The target is a DUF6299 family protein from an unclassified Streptomyces.

Target sequence: MRVSTRRVAVTVLSALAAASVFTTPADARSQGDEISVQEFGHISEDGRVTLFGTYSCTPSSPRGVHIQVTLAQDGTQLGFGGEEAVCDGAEHAWSTSTSLRMTPDVHPGPATAQARLQSSSLHSGMTLRVSYLAQAERNIVLEEKHR

Starting minibinder sequence: DEIEAKAFTVTAKDIKFLVAVAEDEDGIIHIFIIQVKDGKADFNLMYSVQVKKEEMEANGGTHKFIFALDGYLYHATITMKDLKNVKAELKKLQ

The predicted pose of the binder on its target:
């Protein structure tokens, strides 16, 4: 019943980014937990959707970190999940696609994507614990891929 | 930031899932669906979604969505009167 959720990428870090505009110190390039979504996704003729992006997470991140992706378009919500993240402090690409031939009501054009780095574990008493290490939301465009 | 939620079992055809629902301090409802394989929750087969509580309440406490896991498509209906009275219906589509 108790939930504590934090929008890690939302507003607090904007002040830190502004402070670093006048310098390029080595610590401004420090790796932290970050995730991004590419502005263009693909949709094939048979309705398979593929999204792309990048992420990084530090070695001190909780074990069992996964990338979770959600697409929303015109009231349709489609979830992708399951890729385990490599938390070695380096930037990595991620891509995820539905394996399904047809995704109902999803089509080329504008959509909204959300990507999350999250750590999940199941504890005694069927208690699920989820930590959000990073998340991003972006307005994207699904492009029909012909080849 | 960490979210805790009590999970319960839901079955669609022969496929077992854990479902958990929580509300955070910002009024966001978090819905988690994890497929159970070989008696274990498989976090590589997990879907999570967020919905504003006010949006869910405007729909009679109900949120519906489609998700894809392990090569199958599912329709989910989550109904919440409150966090102690959560129901989930998962229907395997194809």

Every structure and binding outcome here is computed, and none has been measured.

## Candidate 1

Q: Would E4R+I34N outcompete the starting binder, our first reference, for the target?

A: No, it is predicted to lose by a wide margin. In binder strand 1, E4 forms a salt bridge with target R129, while I34 in strand 4 rests against target L128. Neither replacement holds a steady contact, and the binder shifts. Like charges repelling and a polar group facing leucine could each hurt, but their shares cannot be separated.

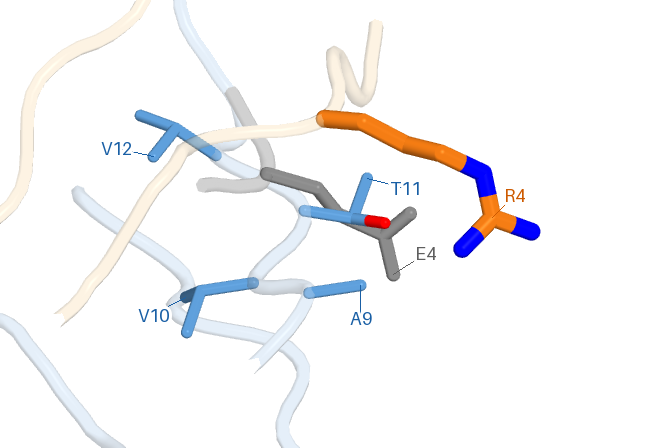
E4R near target A9, V10, T11 and V12, with the old side chain in gray overlaid on the new pose, the new one in orange and the target's residues in blue. Each close-up shows one of several predicted models, with close polar atoms joined by dashes; the text goes by what most predictions agree on, which may be fewer bonds.

## Candidate 2

Q: Tighter or looser binding after D1Y+F67S?

A: Neither, really, in the prediction. At the binder's N-terminus, tyrosine turns a glancing contact into packing against target T5, R6 and Y132, with a backbone hydrogen bond to Y132. Position 67 in strand 6 only grazes target G79 either way. The added contacts bring no net gain, so the reference stands.

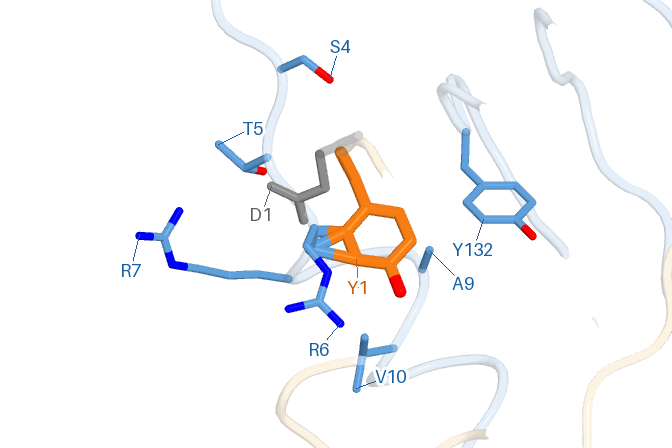
D1Y beside target T5, R6 and Y132.

## Candidate 3

Q: What's the binding outcome of S48Y+Q50M?

A: A large predicted reduction. In binder strand 5, S48 hydrogen-bonds to target R116 and Q118, whereas tyrosine merely lies against R116. Nearby, M50 gains a backbone hydrogen bond to target Q77. A rigid ring may fit this polar patch poorly, though the methionine could share the blame. Neither edit is kept.

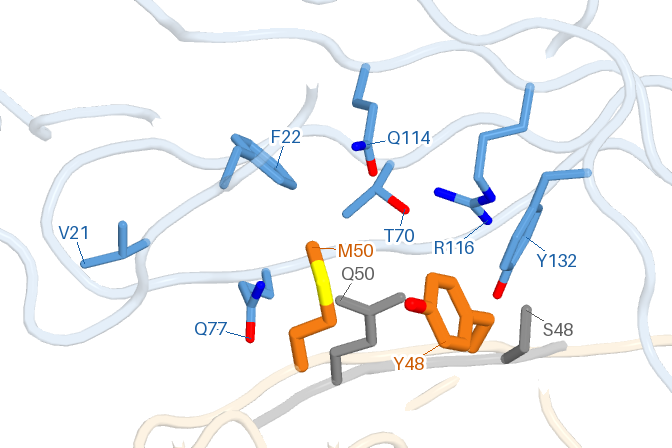
S48Y+Q50M with target T70, Q77, Q114, R116 and Y132.

## Candidate 4

Q: Would A7V+I66Y outcompete the reference?

A: Yes, it is predicted to, and it becomes the new reference. In binder strand 6, Y66 keeps isoleucine's backbone pairing with target Q77, extends it to G79, and lies against T76, L78 and P104. In the loop after strand 1, V7 keeps alanine's hold on target M126 and also reaches L122, although binder L18 loses touch with both. The broad aromatic ring plausibly helps seat the paired strands, but this comparison isolates neither edit.

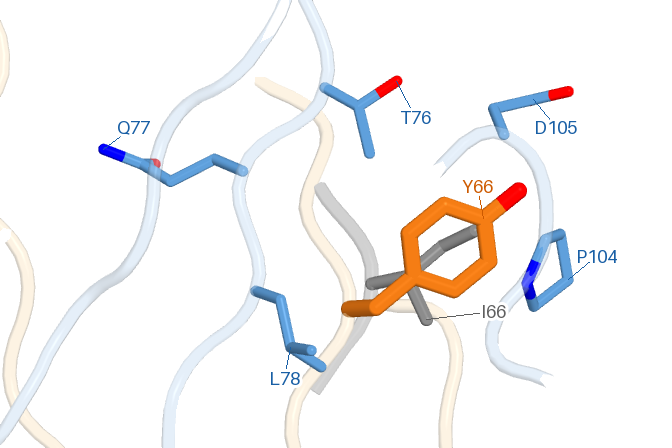
I66Y with target T76, Q77, L78 and P104.

## Candidate 5

Q: Tighter or looser after V7N+F32W?

A: Neither, as modelled. Binder N7 gives up target L122 but hydrogen-bonds to the backbone of G125 and M126. In strand 4, W32 covers target L128 and V130 as phenylalanine does, and adds a hydrogen bond to Y132. There seems to be room for a larger ring, but the pair offers no advantage and is dropped.

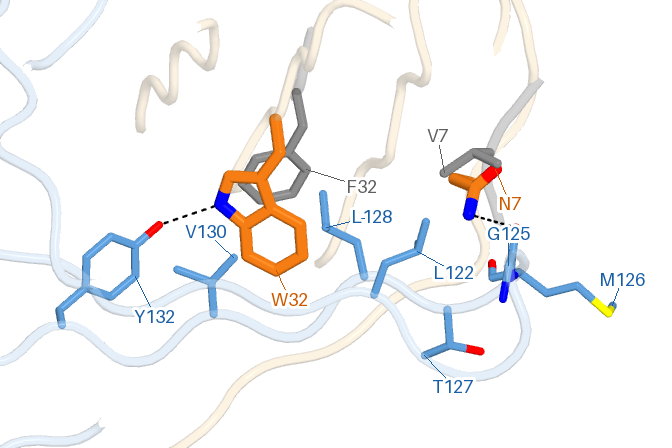
V7N+F32W among target L122, G125, M126, L128, V130 and Y132.

## Candidate 6

Q: What does D24E+E25D do to binding?

A: No meaningful shift is predicted. Position 24 in binder strand 3 has no lasting target contact with either side chain, and shortening loop residue E25 removes only a faint touch on target V3 and S4. Both swaps preserve charge, and the reference is unchanged.

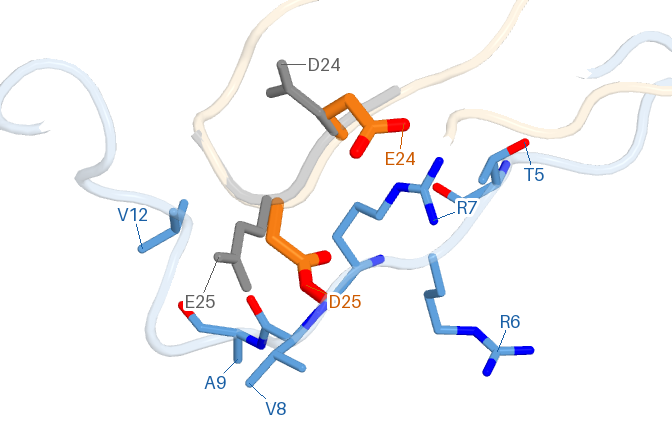
D24E+E25D near target T5, R6 and R7, with the old binder overlaid on the new pose.

## Candidate 7

Q: Would E25Q+Q94V beat the reference to the target?

A: Plausibly not; their models look evenly matched. Binder Q25 has no stable partner. At the C-terminus, Q94 rests on target L100, whereas valine only skims R101, suggesting that the L100 contact is dispensable. We keep the reference.

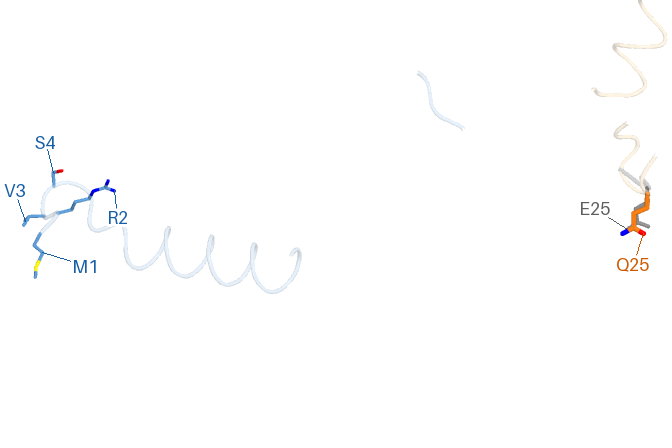
E25Q near target M1, R2, V3 and S4.

## Candidate 8

Q: Is binding tighter or looser with K6H+E23W?

A: Neither, by the prediction. In binder strand 1, histidine brushes target M126 and T127 as lightly as lysine does. Position 23 in strand 3 stays unengaged even as tryptophan, so the extra bulk apparently has nothing to work on. Neither edit carries forward.

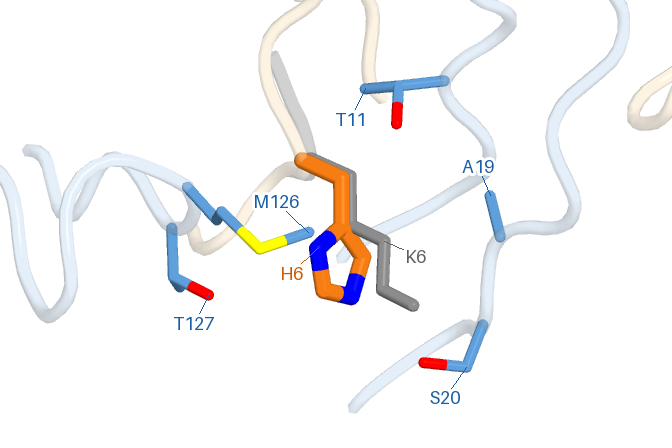
K6H near target M126 and T127, with the old binder superposed on the new pose.

## Candidate 9

Q: What's the binding outcome of D24F+G71L?

A: No real computed change, so the reference holds. Binder F24 finds no steady contact, just like the aspartate. Loop residue G71 makes a backbone hydrogen bond to target S99, which fades to a light touch with leucine. That bond appears to matter little.

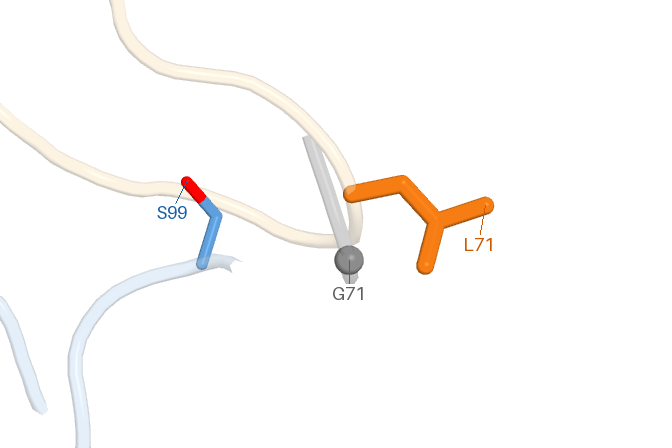
G71L beside target S99.

## Candidate 10

Q: Would E25W+H63T outcompete the reference?

A: Probably not; the prediction is a draw, and the reference stays. In binder strand 6, H63 hydrogen-bonds to target Q77, a link the shorter threonine does not keep. W25 settles against nothing on the target, so it offers no visible compensation.

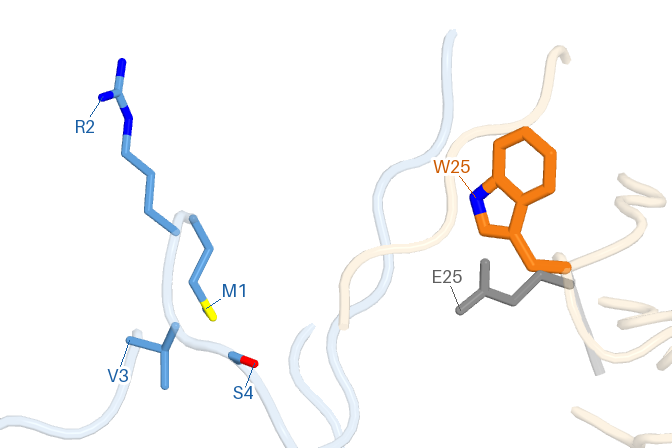
E25W near target M1, R2, V3 and S4.

## Candidate 11

Q: Tighter or looser after H63S+Q94I?

A: Neither is expected, and the edits are set aside. Binder S63 loses the hydrogen bond to target Q77, and I94 exchanges packing on target L100 for a passing contact with R101. With both serine and threonine tolerated, the histidine's bond looks optional.

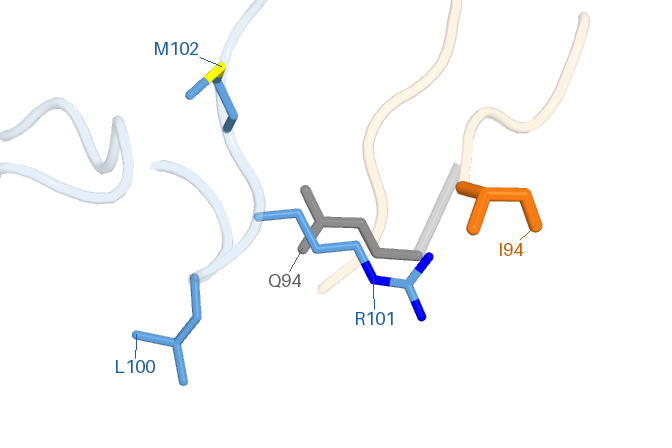
Q94I with target L100, R101 and M102.

## Candidate 12

Q: What happens to binding with Y47H+Y66T?

A: A predicted reduction. In binder strand 5, H47 still lies over target G79 but lacks tyrosine's hydrogen bond to T70. T66 retains backbone pairing with target Q77 while losing the bond to G79 and the packing on T76, L78 and P104. Alongside candidate 4, this suggests that a large ring suits position 66, although Y47H may contribute. Both tyrosines stay.

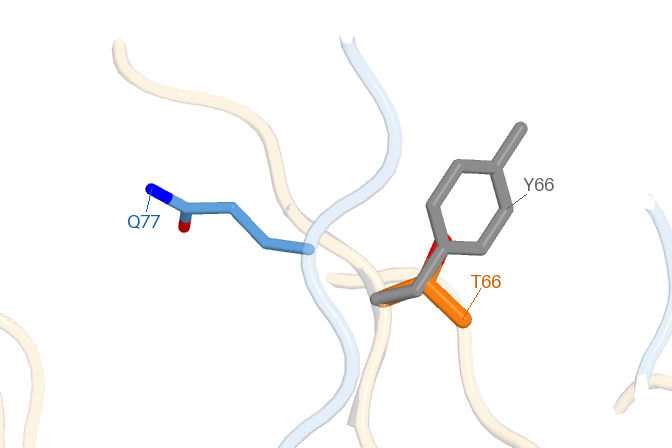
Y66T beside target Q77, with the old binder overlaid on the new pose.

## Candidate 13

Q: Would E4Y+A20I win against the reference?

A: No, it is expected to lose, and it is dropped. Binder Y4 forfeits the salt bridge to target R129, while position 20 in strand 3 only grazes target L128 before and after. The binder moves, and its E2 and I3 let go of target R129, V130 and Y132. As in candidate 1, the acid at position 4 may be an anchor, though again it is not changed alone.

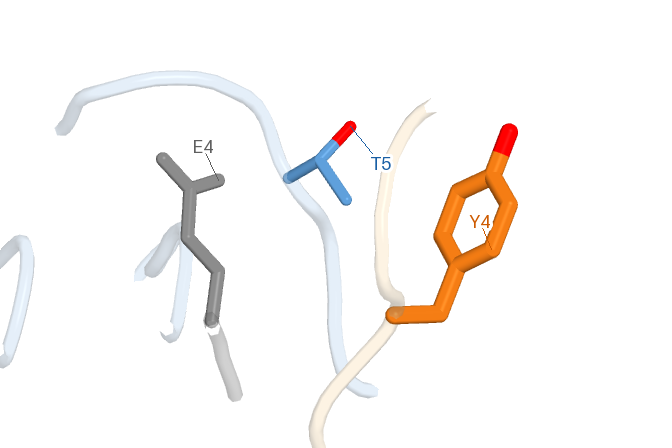
E4Y near target T5, with the old binder superposed on the new pose.

## Candidate 14

Q: Tighter or looser binding after E2K+A41D?

A: Looser, in the prediction, so the reference remains. In binder strand 1, E2 lies against target R129, but lysine holds no contact, perhaps because the positive charges repel. Loop position 41 stays at the fringe of target L122, now carrying a charge toward a hydrophobic side chain. The pose changes, and binder F43 and N44 lose their hydrogen bonds to target H66. Either edit could be responsible.

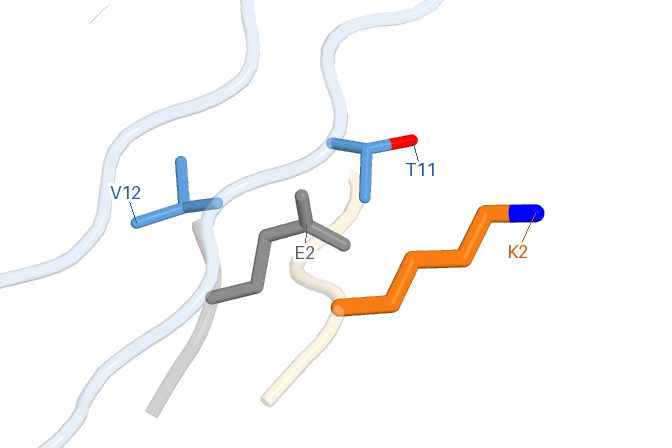
E2K near target T11 and V12, with the old binder overlaid on the new pose.

## Candidate 15

Q: What's the binding outcome of D24V+A68Y?

A: No meaningful shift in the model. Binder position 24 remains unengaged. In strand 6, Y68 preserves alanine's backbone pairing with target G79 and G81 and its contact with T98, then adds packing and a hydrogen bond at S99. However, the binder repositions, and I3 and E4 in strand 1 lose contacts. Gains on one side may cancel losses on the other, and the reference stands.

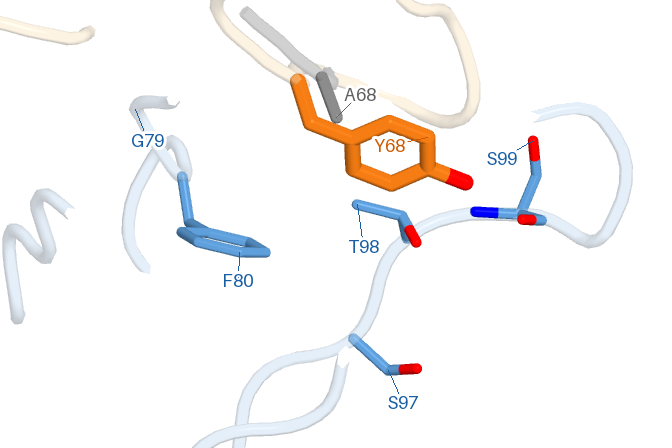
A68Y with target G79, F80, T98 and S99.

## Candidate 16

Q: Would S48L+F65S outcompete the reference?

A: Plausibly not; they are predicted to be level, and neither edit is kept. Binder L48 trades serine's hydrogen bonds for packing against target R116 and Y132, while binder Q50 picks up a bond to R116. In strand 6, S65 still meets target Q77. Losing serine's bonds is therefore not enough to explain candidate 3, where the ring's shape or the removal of Q50 may matter.

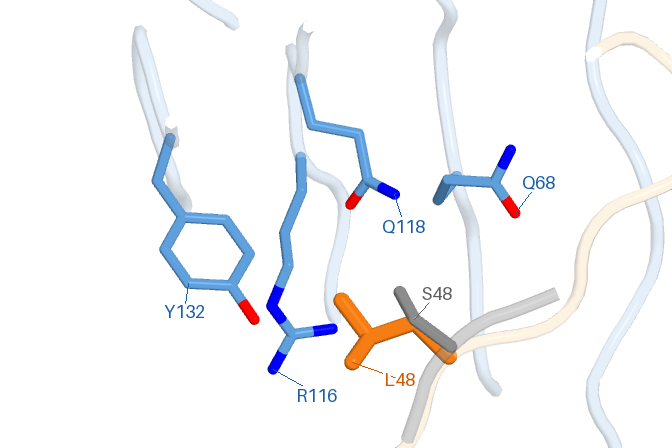
S48L among target Q68, R116, Q118 and Y132.

## Candidate 17

Q: Tighter or looser after E25A+A41G?

A: Neither, really, as computed. Trimming these binder loop residues removes marginal contacts, E25's with target V3 and S4 and A41's with target L122. Backbone bonds to target G81 and S99 also lapse elsewhere at no evident cost. The reference is unchanged.

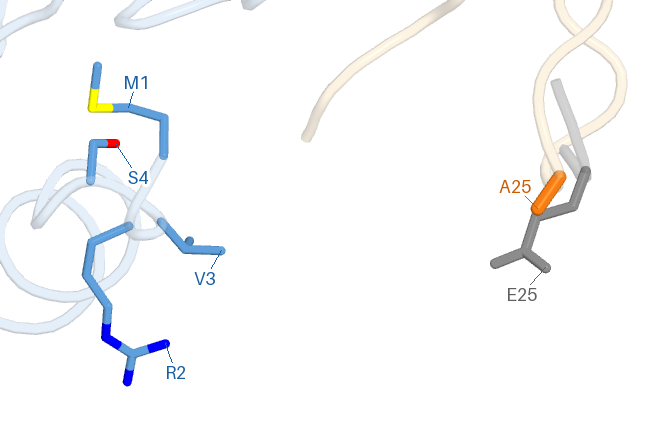
E25A near target M1, R2, V3 and S4.

## Candidate 18

Q: What's the binding outcome of V7A+Q94N?

A: A predicted improvement, making this the new reference. Back as alanine, binder position 7 holds target M126 but releases L122. Binder L18 regains both of those partners, and K6 recovers its hydrogen bond to the backbone of target G125. At the C-terminus, N94 leaves target L100 and only brushes M102. The smaller A7 may let its neighbours settle, though its effect cannot be separated from that of Q94N.

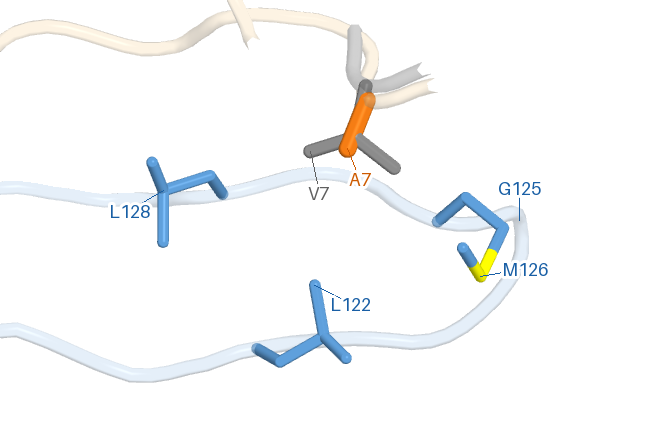
V7A with target L122, G125, M126 and L128.

## What the target wants

Candidate 18 is the best overall. It differs from the start by I66Y+Q94N and is predicted to bind far better, with a confidently modelled interface.

Final sequence: DEIEAKAFTVTAKDIKFLVAVAEDEDGIIHIFIIQVKDGKADFNLMYSVQVKKEEMEANGGTHKFYFALDGYLYHATITMKDLKNVKAELKKLN

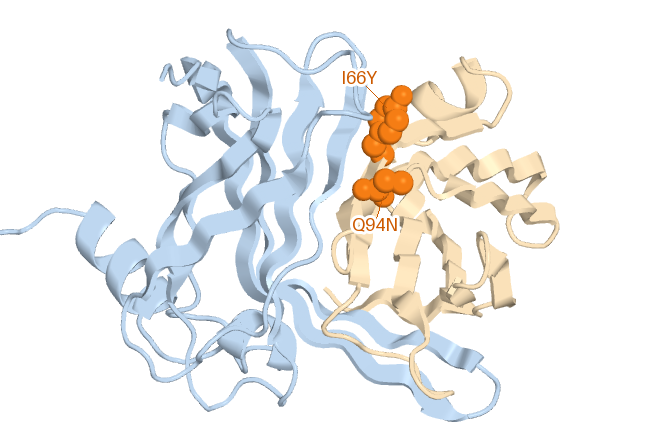
The final complex, with the target in pale blue, the binder in pale orange and the side chains changed by I66Y+Q94N as orange spheres.

The predictions favor a binder that pairs its backbone with two stretches of the target: binder I3, A5 and A7 with target V130, L128 and M126, and binder Y66 and A68 with target Q77, G79 and G81. Along the first, they favor acids at positions 2 and 4, facing target R129, and a small alanine at 7. Along the second, they favor tyrosine at 66, lying over target T76 and L78. These preferences are inferred from paired edits.

In the best model, hydrophobic binder residues L18, A20, F32, I34 and F43 cover target L122, M126, L128 and V130. Binder H30, N44, Y47 and S48 supply hydrogen bonds to target Y132, H66, T70, Q68, R116 and Q118. Binder positions 23 to 25, 63 and 71 tolerate the replacements tried.

The predictions disfavor candidates with a positive charge facing target R129, no acid at binder position 4, a polar residue at 34, tyrosine at 48 together with methionine at 50, or smaller residues replacing the tyrosines at 47 and 66. Extra contacts alone do not reliably improve predicted binding, so judge each by what the rest of the interface gives up.